Interviewer: The target is a DUF3806 domain-containing protein from Chloroflexota: MAEAAKFLTPEQVRHLAETAEQARAGLSRLAGYEVAYDPTALQLLDEWIDRHLRQFPNPSQGMRLLWVSFLGEMFRYRHRGEWIIQEHDKGRGLAVLCPMESGSLRAVDVSSQVGRRIAHGMSASLAYVYTVISIELKAIQ

The starting design is an 80-residue minibinder: NRLARALAQIAEIRAGVELHLKRLGELEQYFLRIVEAQAREKGQSPEELAREKAKVRRLFLEAVAELKAWFVARSRRLLS

Predicted starting complex, target first:
Amino acid sequence: MAEAAKFLTPEQVRHLAETAEQARAGLSRLAGYEVAYDPTALQLLDEWIDRHLRQFPNPSQGMRLLWVSFLGEMFRYRHRGEWIIQEHDKGRGLAVLCPMESGSLRAVDVSSQVGRRIAHGMSASLAYVYTVISIELKAIQ
Amino acid sequence: NRLARALAQIAEIRAGVELHLKRLGELEQYFLRIVEAQAREKGQSPEELAREKAKVRRLFLEAVAELKAWFVARSRRLLS
């Protein structure tokens, strides 16, 4: 068993960016104002996920991709990340490869984080997890 | 009514924010211990260690301040 990772093509990256923009528009509608790619937008994302799960406990793949794309673009914009796809024994997952303060690279498994958010609720808050990982990237070696 | 629903939503959000703030405080202490251990491993000077710890404290203070500011702004929007 071997895990493989590869960068997404420019077209795939563009598609994820467009999907993230759709998610940002959705967050702006929820908020009642224009939402930016900043950490507080993830509080609104947690609210959106909770509202959606109350009505649709098993979100569609498209809905999951909206949430994954937004979280991943947060890491791309704020932490100079690059999209990668990782193959696991359970299938493929989207991640963002981010530089750490040390200069090493860390793969942030955004598809897994959203999966945990759906499965475990606010104990796996995306706003909280983003804050933790952001601090790890900046301060921990 | 509309006011009661807004107040209930704010209360729910506040409870979540309070939990996250508590978890951030606990995590800050954990990260400070990691920074100390890394300083020992790398042989960092006391001045270098102090700078690294100050960086951790600043990052957590900023995260806390941002979350609190967001909560105030969100609450005002829900009441308007």

Where do they meet?

Designer: Two binder helices lie across a mostly helical site. The first covers target Y128, V132 and I140; the second reaches target T40, Q43, E47 and K138. All structures and binding outcomes here are computed predictions, not measurements.

Interviewer: Does the binder bind better with K42Y, in the first helix?

Designer: No, it is predicted to bind about the same. Lysine hydrogen-bonds to target Q141 while tyrosine only grazes it, so that bond seems dispensable. The start remains the parent, the best design so far.

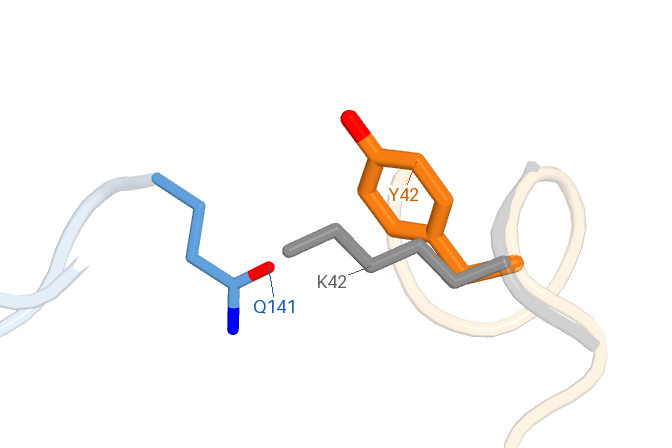
K42Y beside target Q141, with the old side chain gray, the new orange and target residues blue. The close-ups each come from a single predicted structure, whose polar contacts are dashed; only those that persist from model to model count as bonds in the text.

Interviewer: Does binding get worse or better with R74V, in the second helix?

Designer: Far worse, most likely, so it is dropped. Arginine rests against target L44 and forms a salt bridge with E47. Short, uncharged valine keeps neither contact, which probably explains the loss.

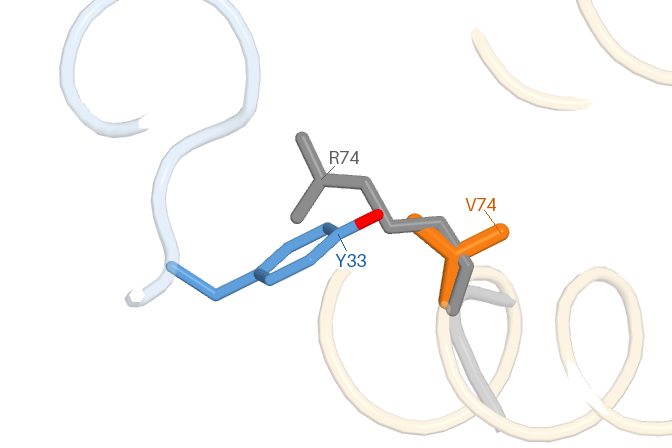
R74V near target Y33, with the old binder laid onto the new pose.

Interviewer: What do R23Q, F60V and W70K, spanning both helices, do to the complex's strength?

Designer: They weaken it greatly in the model. Glutamine loses arginine's hydrogen bond to the target S123 backbone, valine scarcely reaches target I135, and lysine keeps target T40 but loses Q43. No single replacement can be blamed, and none is kept.

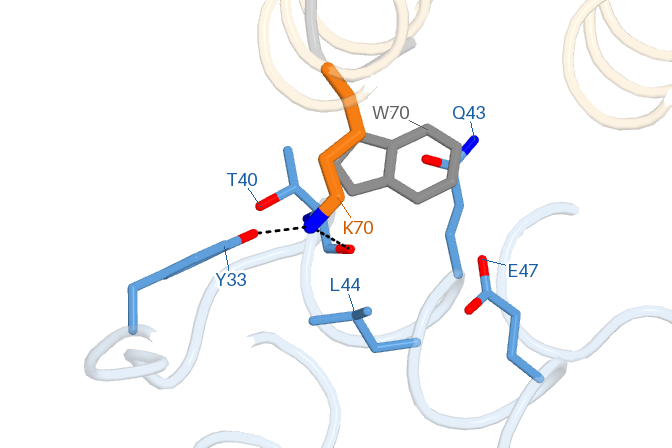
W70K with target T40, Q43 and L44.

Interviewer: Does E52R, in the second helix, tighten or loosen the modelled complex?

Designer: It tightens the modelled complex and becomes the parent. Glutamate only brushes target A139; the longer arginine donates a hydrogen bond to that backbone and lies against target Q141. Binder Q38 and Q44 also gain hydrogen bonds to Q141, suggesting a better-held target tail.

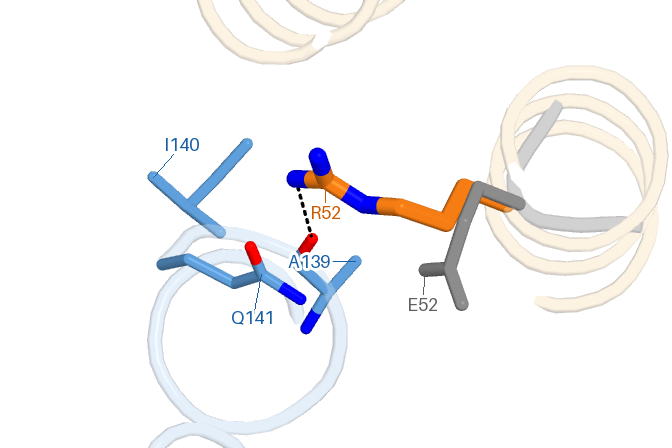
E52R with target A139, I140 and Q141.

Interviewer: Is binding better with L27A and F31V in the first helix, plus L59E in the second?

Designer: Yes, better by prediction, and all three carry forward. Alanine keeps target V132 and adds Y128, while valine trades target I135 and E136 for I140. Glutamate retains target I135 and pairs its charge with K138. Smaller side chains may let the first helix settle differently, but the credit belongs to the set.

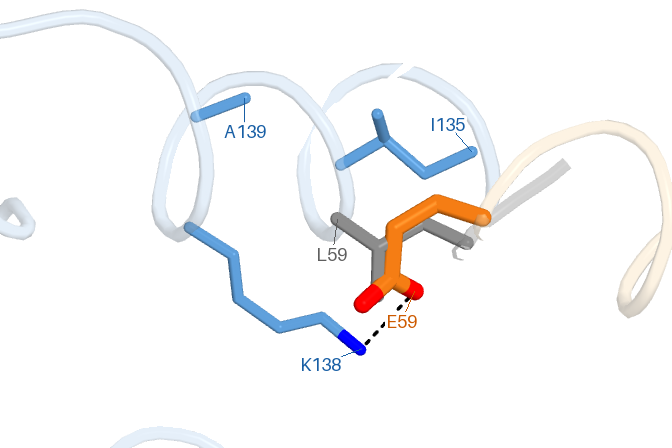
L59E with target I135, K138 and A139.

Interviewer: Is binding worse or better with H20Q and R23M, in the first helix?

Designer: Better, most likely, making this the parent. Histidine touches target A127 and Y128; glutamine instead hydrogen-bonds to target Q43 and meets M122 and S125. Methionine gives up arginine's backbone bond but stays against target S123 and Y128. The new polar link may help, though it is not isolated.

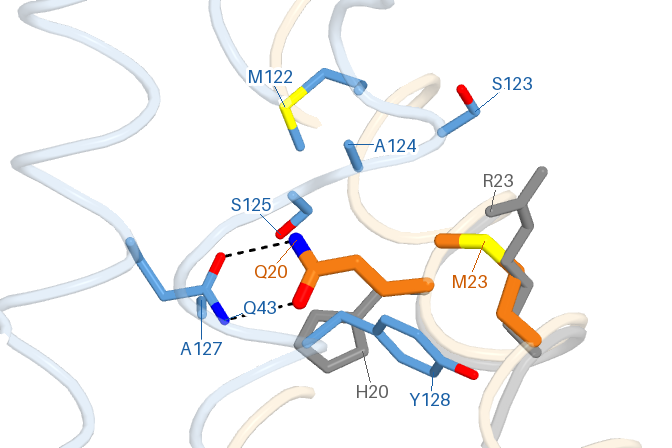
H20Q and R23M with target Q43, M122, S123, S125 and Y128.

Interviewer: What do L24M and E59W, one in each helix, do to binding strength?

Designer: Nothing notable is predicted, so the parent stands. Methionine keeps target Y128 but loses T131. Tryptophan forfeits the salt bridge to target K138 while spreading onto A139, perhaps offsetting the losses.

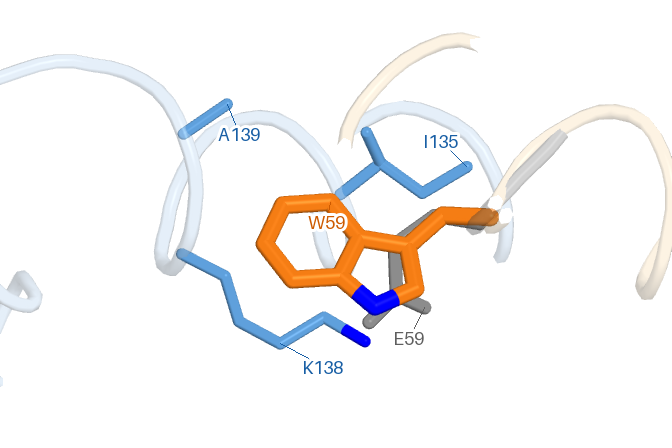
E59W with target I135, K138 and A139.

Interviewer: Do E59L and W70F, in the second helix, tighten or loosen the complex?

Designer: Neither, in the model. Leucine touches target I135 and K138 without a salt bridge, suggesting that charge pair is optional. Phenylalanine preserves tryptophan's contacts with target T40 and Q43 and adds L44.

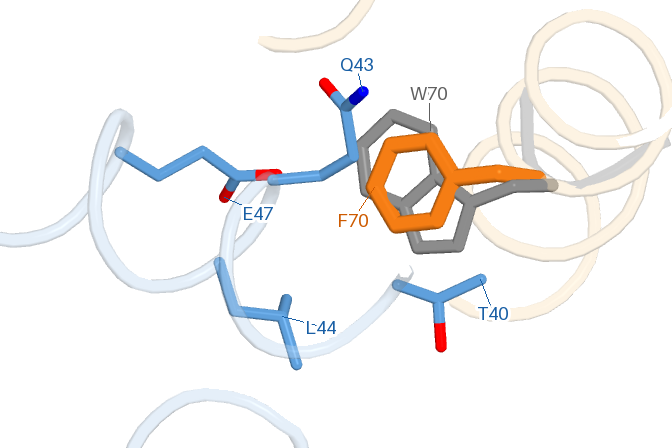
W70F with target T40, Q43 and L44.

Interviewer: Does the design bind better with A27I, V31N and E59Y?

Designer: No, predicted binding is far worse, and the binder shifts position. Isoleucine leaves target Y128 and V132 for L30, polar asparagine loses valine's contact with target I140, and tyrosine moves from target I135 and K138 to R29. Crowding or lost hydrophobic contact could be responsible.

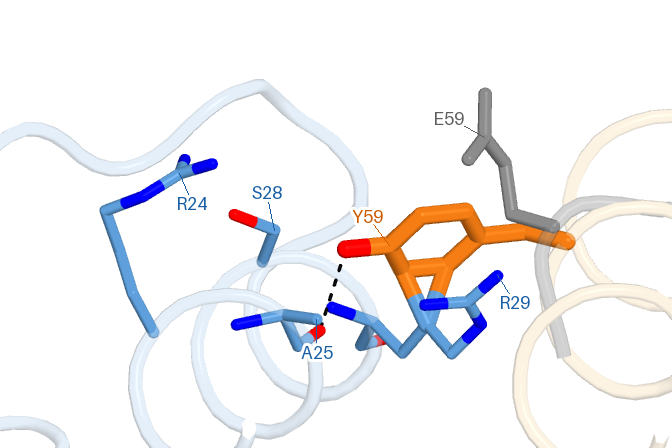
E59Y near target S28 and R29, with the old binder laid onto the new pose.

Interviewer: Does M23N, in the first helix, make binding worse or better?

Designer: Most likely neither. The smaller, polar asparagine lets go of target S123 but keeps Y128, so methionine itself seems unnecessary.

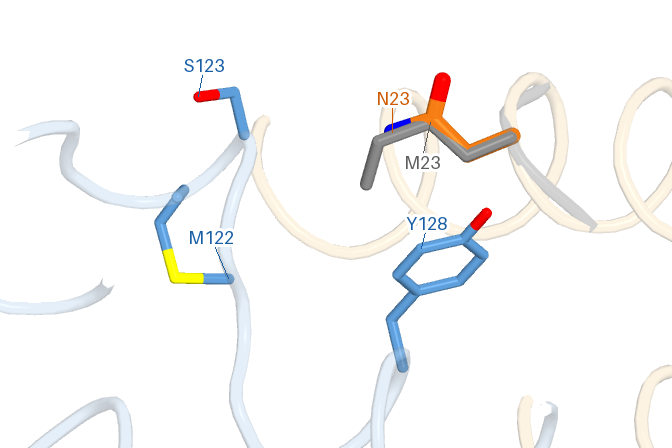
M23N with target M122, S123 and Y128.

Interviewer: What do V35I and A50E in the helices, with S80A at the chain's end, do to the complex?

Designer: Nothing notable, by prediction. Valine and isoleucine both merely skim target A139, and the other two positions make no lasting target contact before or after.

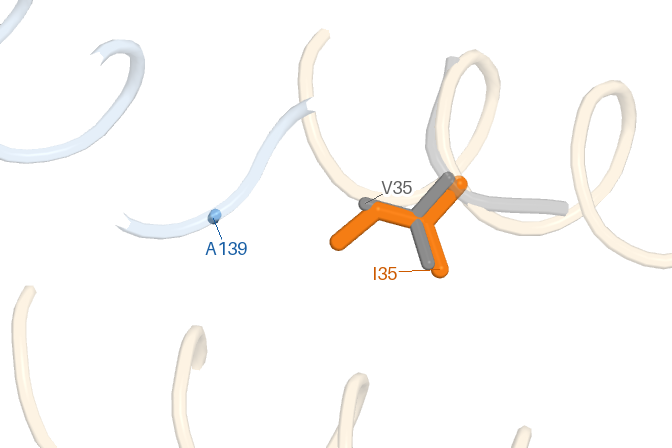
V35I beside target A139.

Interviewer: Do Q38K and E48N, one in each helix, tighten or loosen it?

Designer: Neither; its modelled strength holds. Lysine loses glutamine's bond to the target Q141 backbone, and asparagine loses glutamate's faint touch there. Binder R52 also loses its bond to target A139. The contacts don't explain why this costs so little.

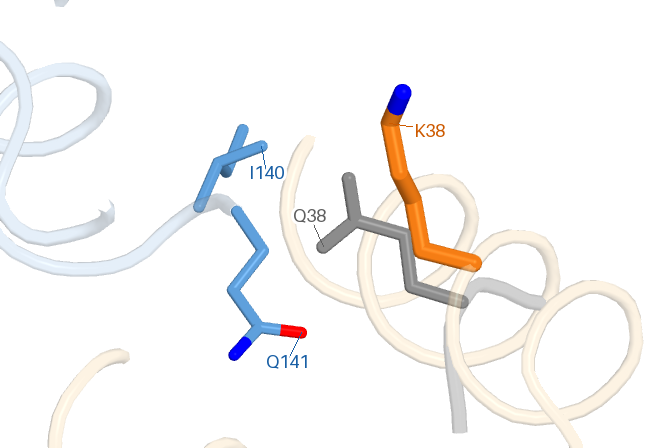
Q38K with target I140 and Q141.

Interviewer: Is binding better with E12L in the first helix and L67Q in the second?

Designer: No, it is expected to be similar. The salt bridge to target R54 disappears and contact with target Q43 fades. New hydrogen bonds, from binder Q9 to target E47 and binder Q20 to target S125, may compensate.

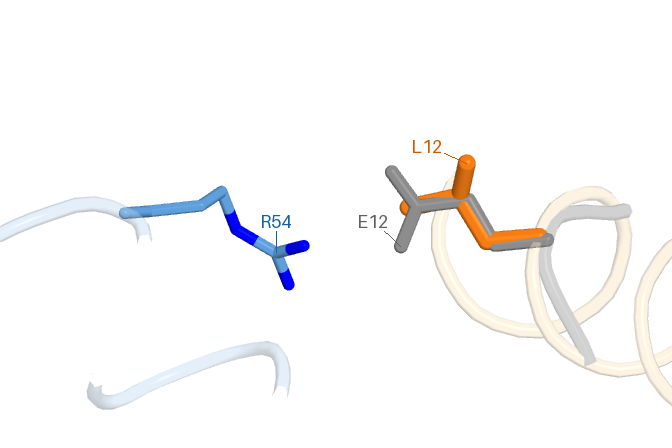
E12L beside target R54.

Interviewer: Does binding get worse or better with L19F, E59P and E66R, across both helices?

Designer: Far worse, most likely. Phenylalanine adds target S123 to M122, arginine hardly reaches target T40, and proline loses target K138. Proline lacks the backbone hydrogen a helix needs, so it is a plausible culprit, though an unproven one.

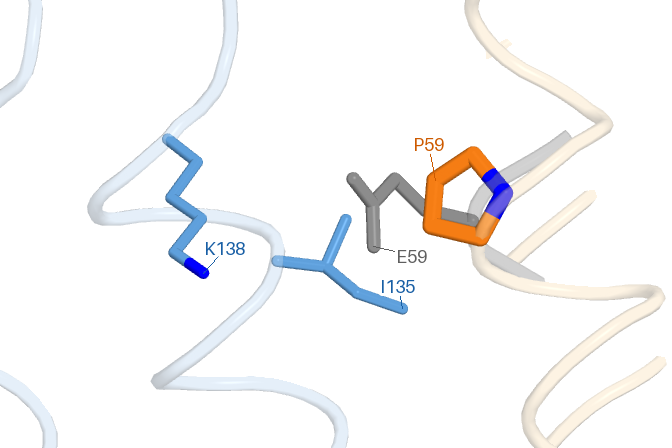
E59P with target I135 and K138.

Interviewer: What does R77F, late in the second helix, do to the complex's strength?

Designer: Nothing notable in the model. Arginine lies against target Y33 and phenylalanine against target A31 and G32, apparently an even exchange.

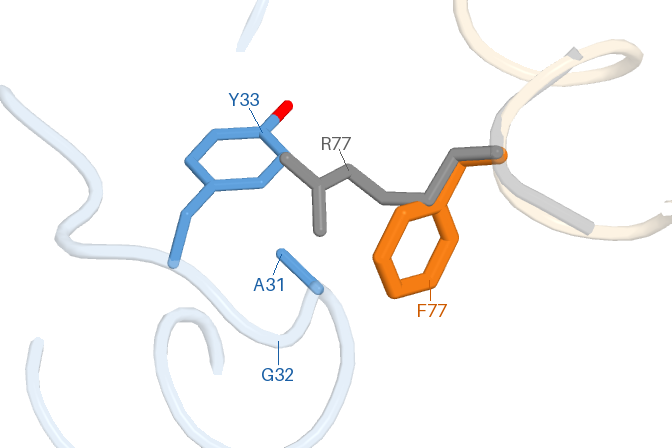
R77F with target A31, G32 and Y33.

Interviewer: Do Q9R and K42Q in the first helix, together with W70F, tighten or loosen it?

Designer: Neither, as computed. Arginine turns glutamine's faint contacts into a salt bridge with target E47, but sits near positive target R51, which may cancel the benefit. Binder position 42 loses its bond to target Q141, and phenylalanine again covers target T40, Q43 and L44.

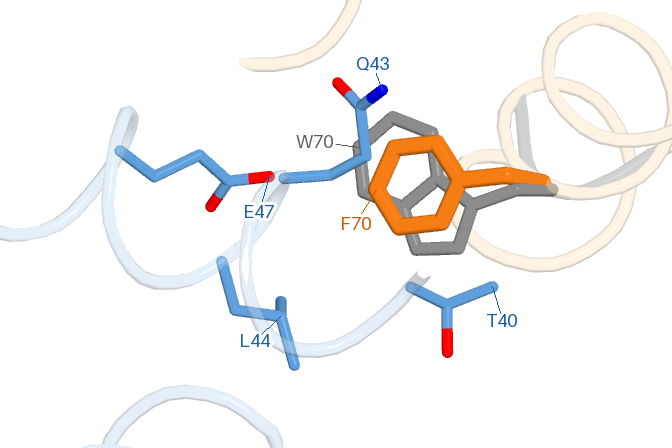
W70F with target T40, Q43, L44 and E47.

Interviewer: Does it bind better with Q44F, in the binder's connecting loop?

Designer: No, predicted binding is about level. The ring cannot reproduce glutamine's hydrogen bond to target Q141, so that bond also looks dispensable.

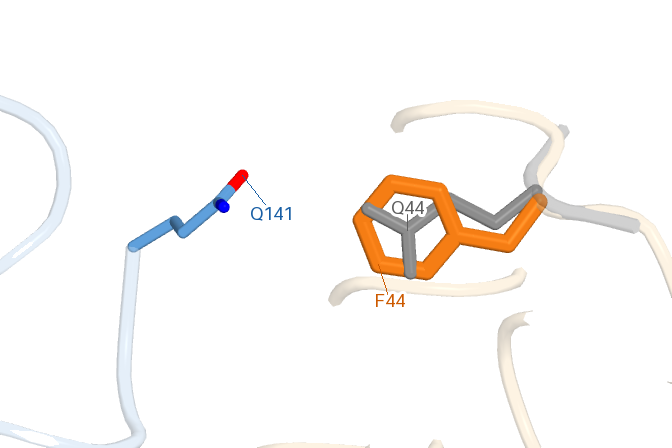
Q44F beside target Q141.

Interviewer: Is binding worse or better with I13L and K42R in the first helix, plus A54E in the second?

Designer: Most likely neither. Leucine touches target E47 as isoleucine does, and binder position 54 stays clear of the target. Arginine adds a backbone hydrogen bond at target Q141 without evident benefit.

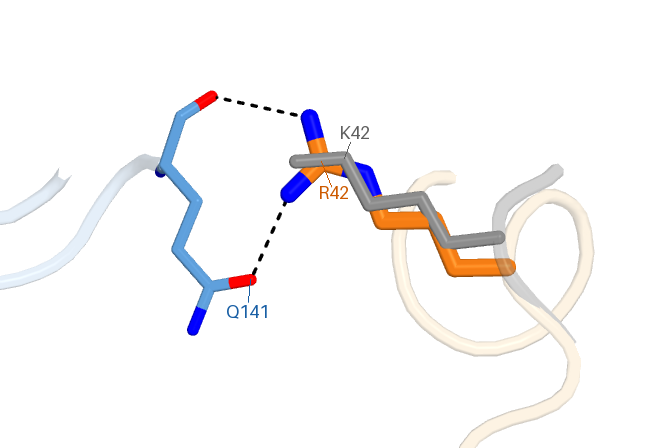
K42R beside target Q141.

Interviewer: What does K42Q alone do to the complex?

Designer: Nothing notable is predicted. Glutamine hydrogen-bonds to target Q141 as lysine does, so a positive charge seems unnecessary here. The parent stays.

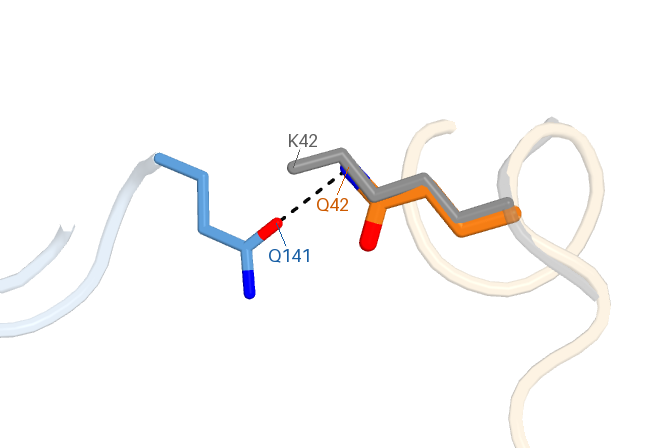
K42Q beside target Q141.

Interviewer: Which design ranks best overall?

Designer: The one carrying H20Q, R23M, L27A, F31V, E52R and L59E. It is predicted to bind far better than the start, with a confidently modelled interface: NRLARALAQIAEIRAGVELQLKMLGEAEQYVLRIVEAQAREKGQSPEELARRKAKVRREFLEAVAELKAWFVARSRRLLS

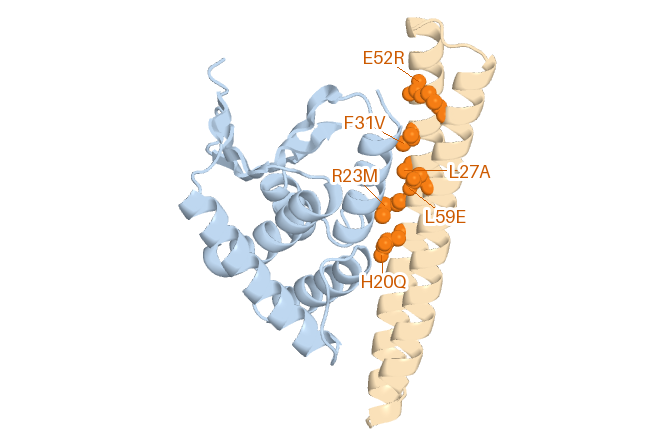
The whole final complex, target pale blue and binder pale orange, with side chains that differ from the start as orange spheres.

Interviewer: What does this target want from a binder?

Designer: The predictions most clearly favor two binder arginines: R74 against target L44 and E47, and R52 reaching the target A139 backbone. As groups, they favor small nonpolar residues at binder 27 and 31 alongside E59, and glutamine at 20 with methionine or asparagine at 23. Binder 59 also accepts leucine or tryptophan against target I135 in the combinations seen.

They support keeping binder F60 on target I135 and an aromatic ring at binder 70 over target T40 and Q43, while binder 42, 44 and 77 tolerate change. They disfavor valine at 74 and three combinations: shrinking 23 and 60 with lysine at 70; a bulkier 27 and polar 31 with tyrosine at 59; and proline at 59 with L19F and E66R.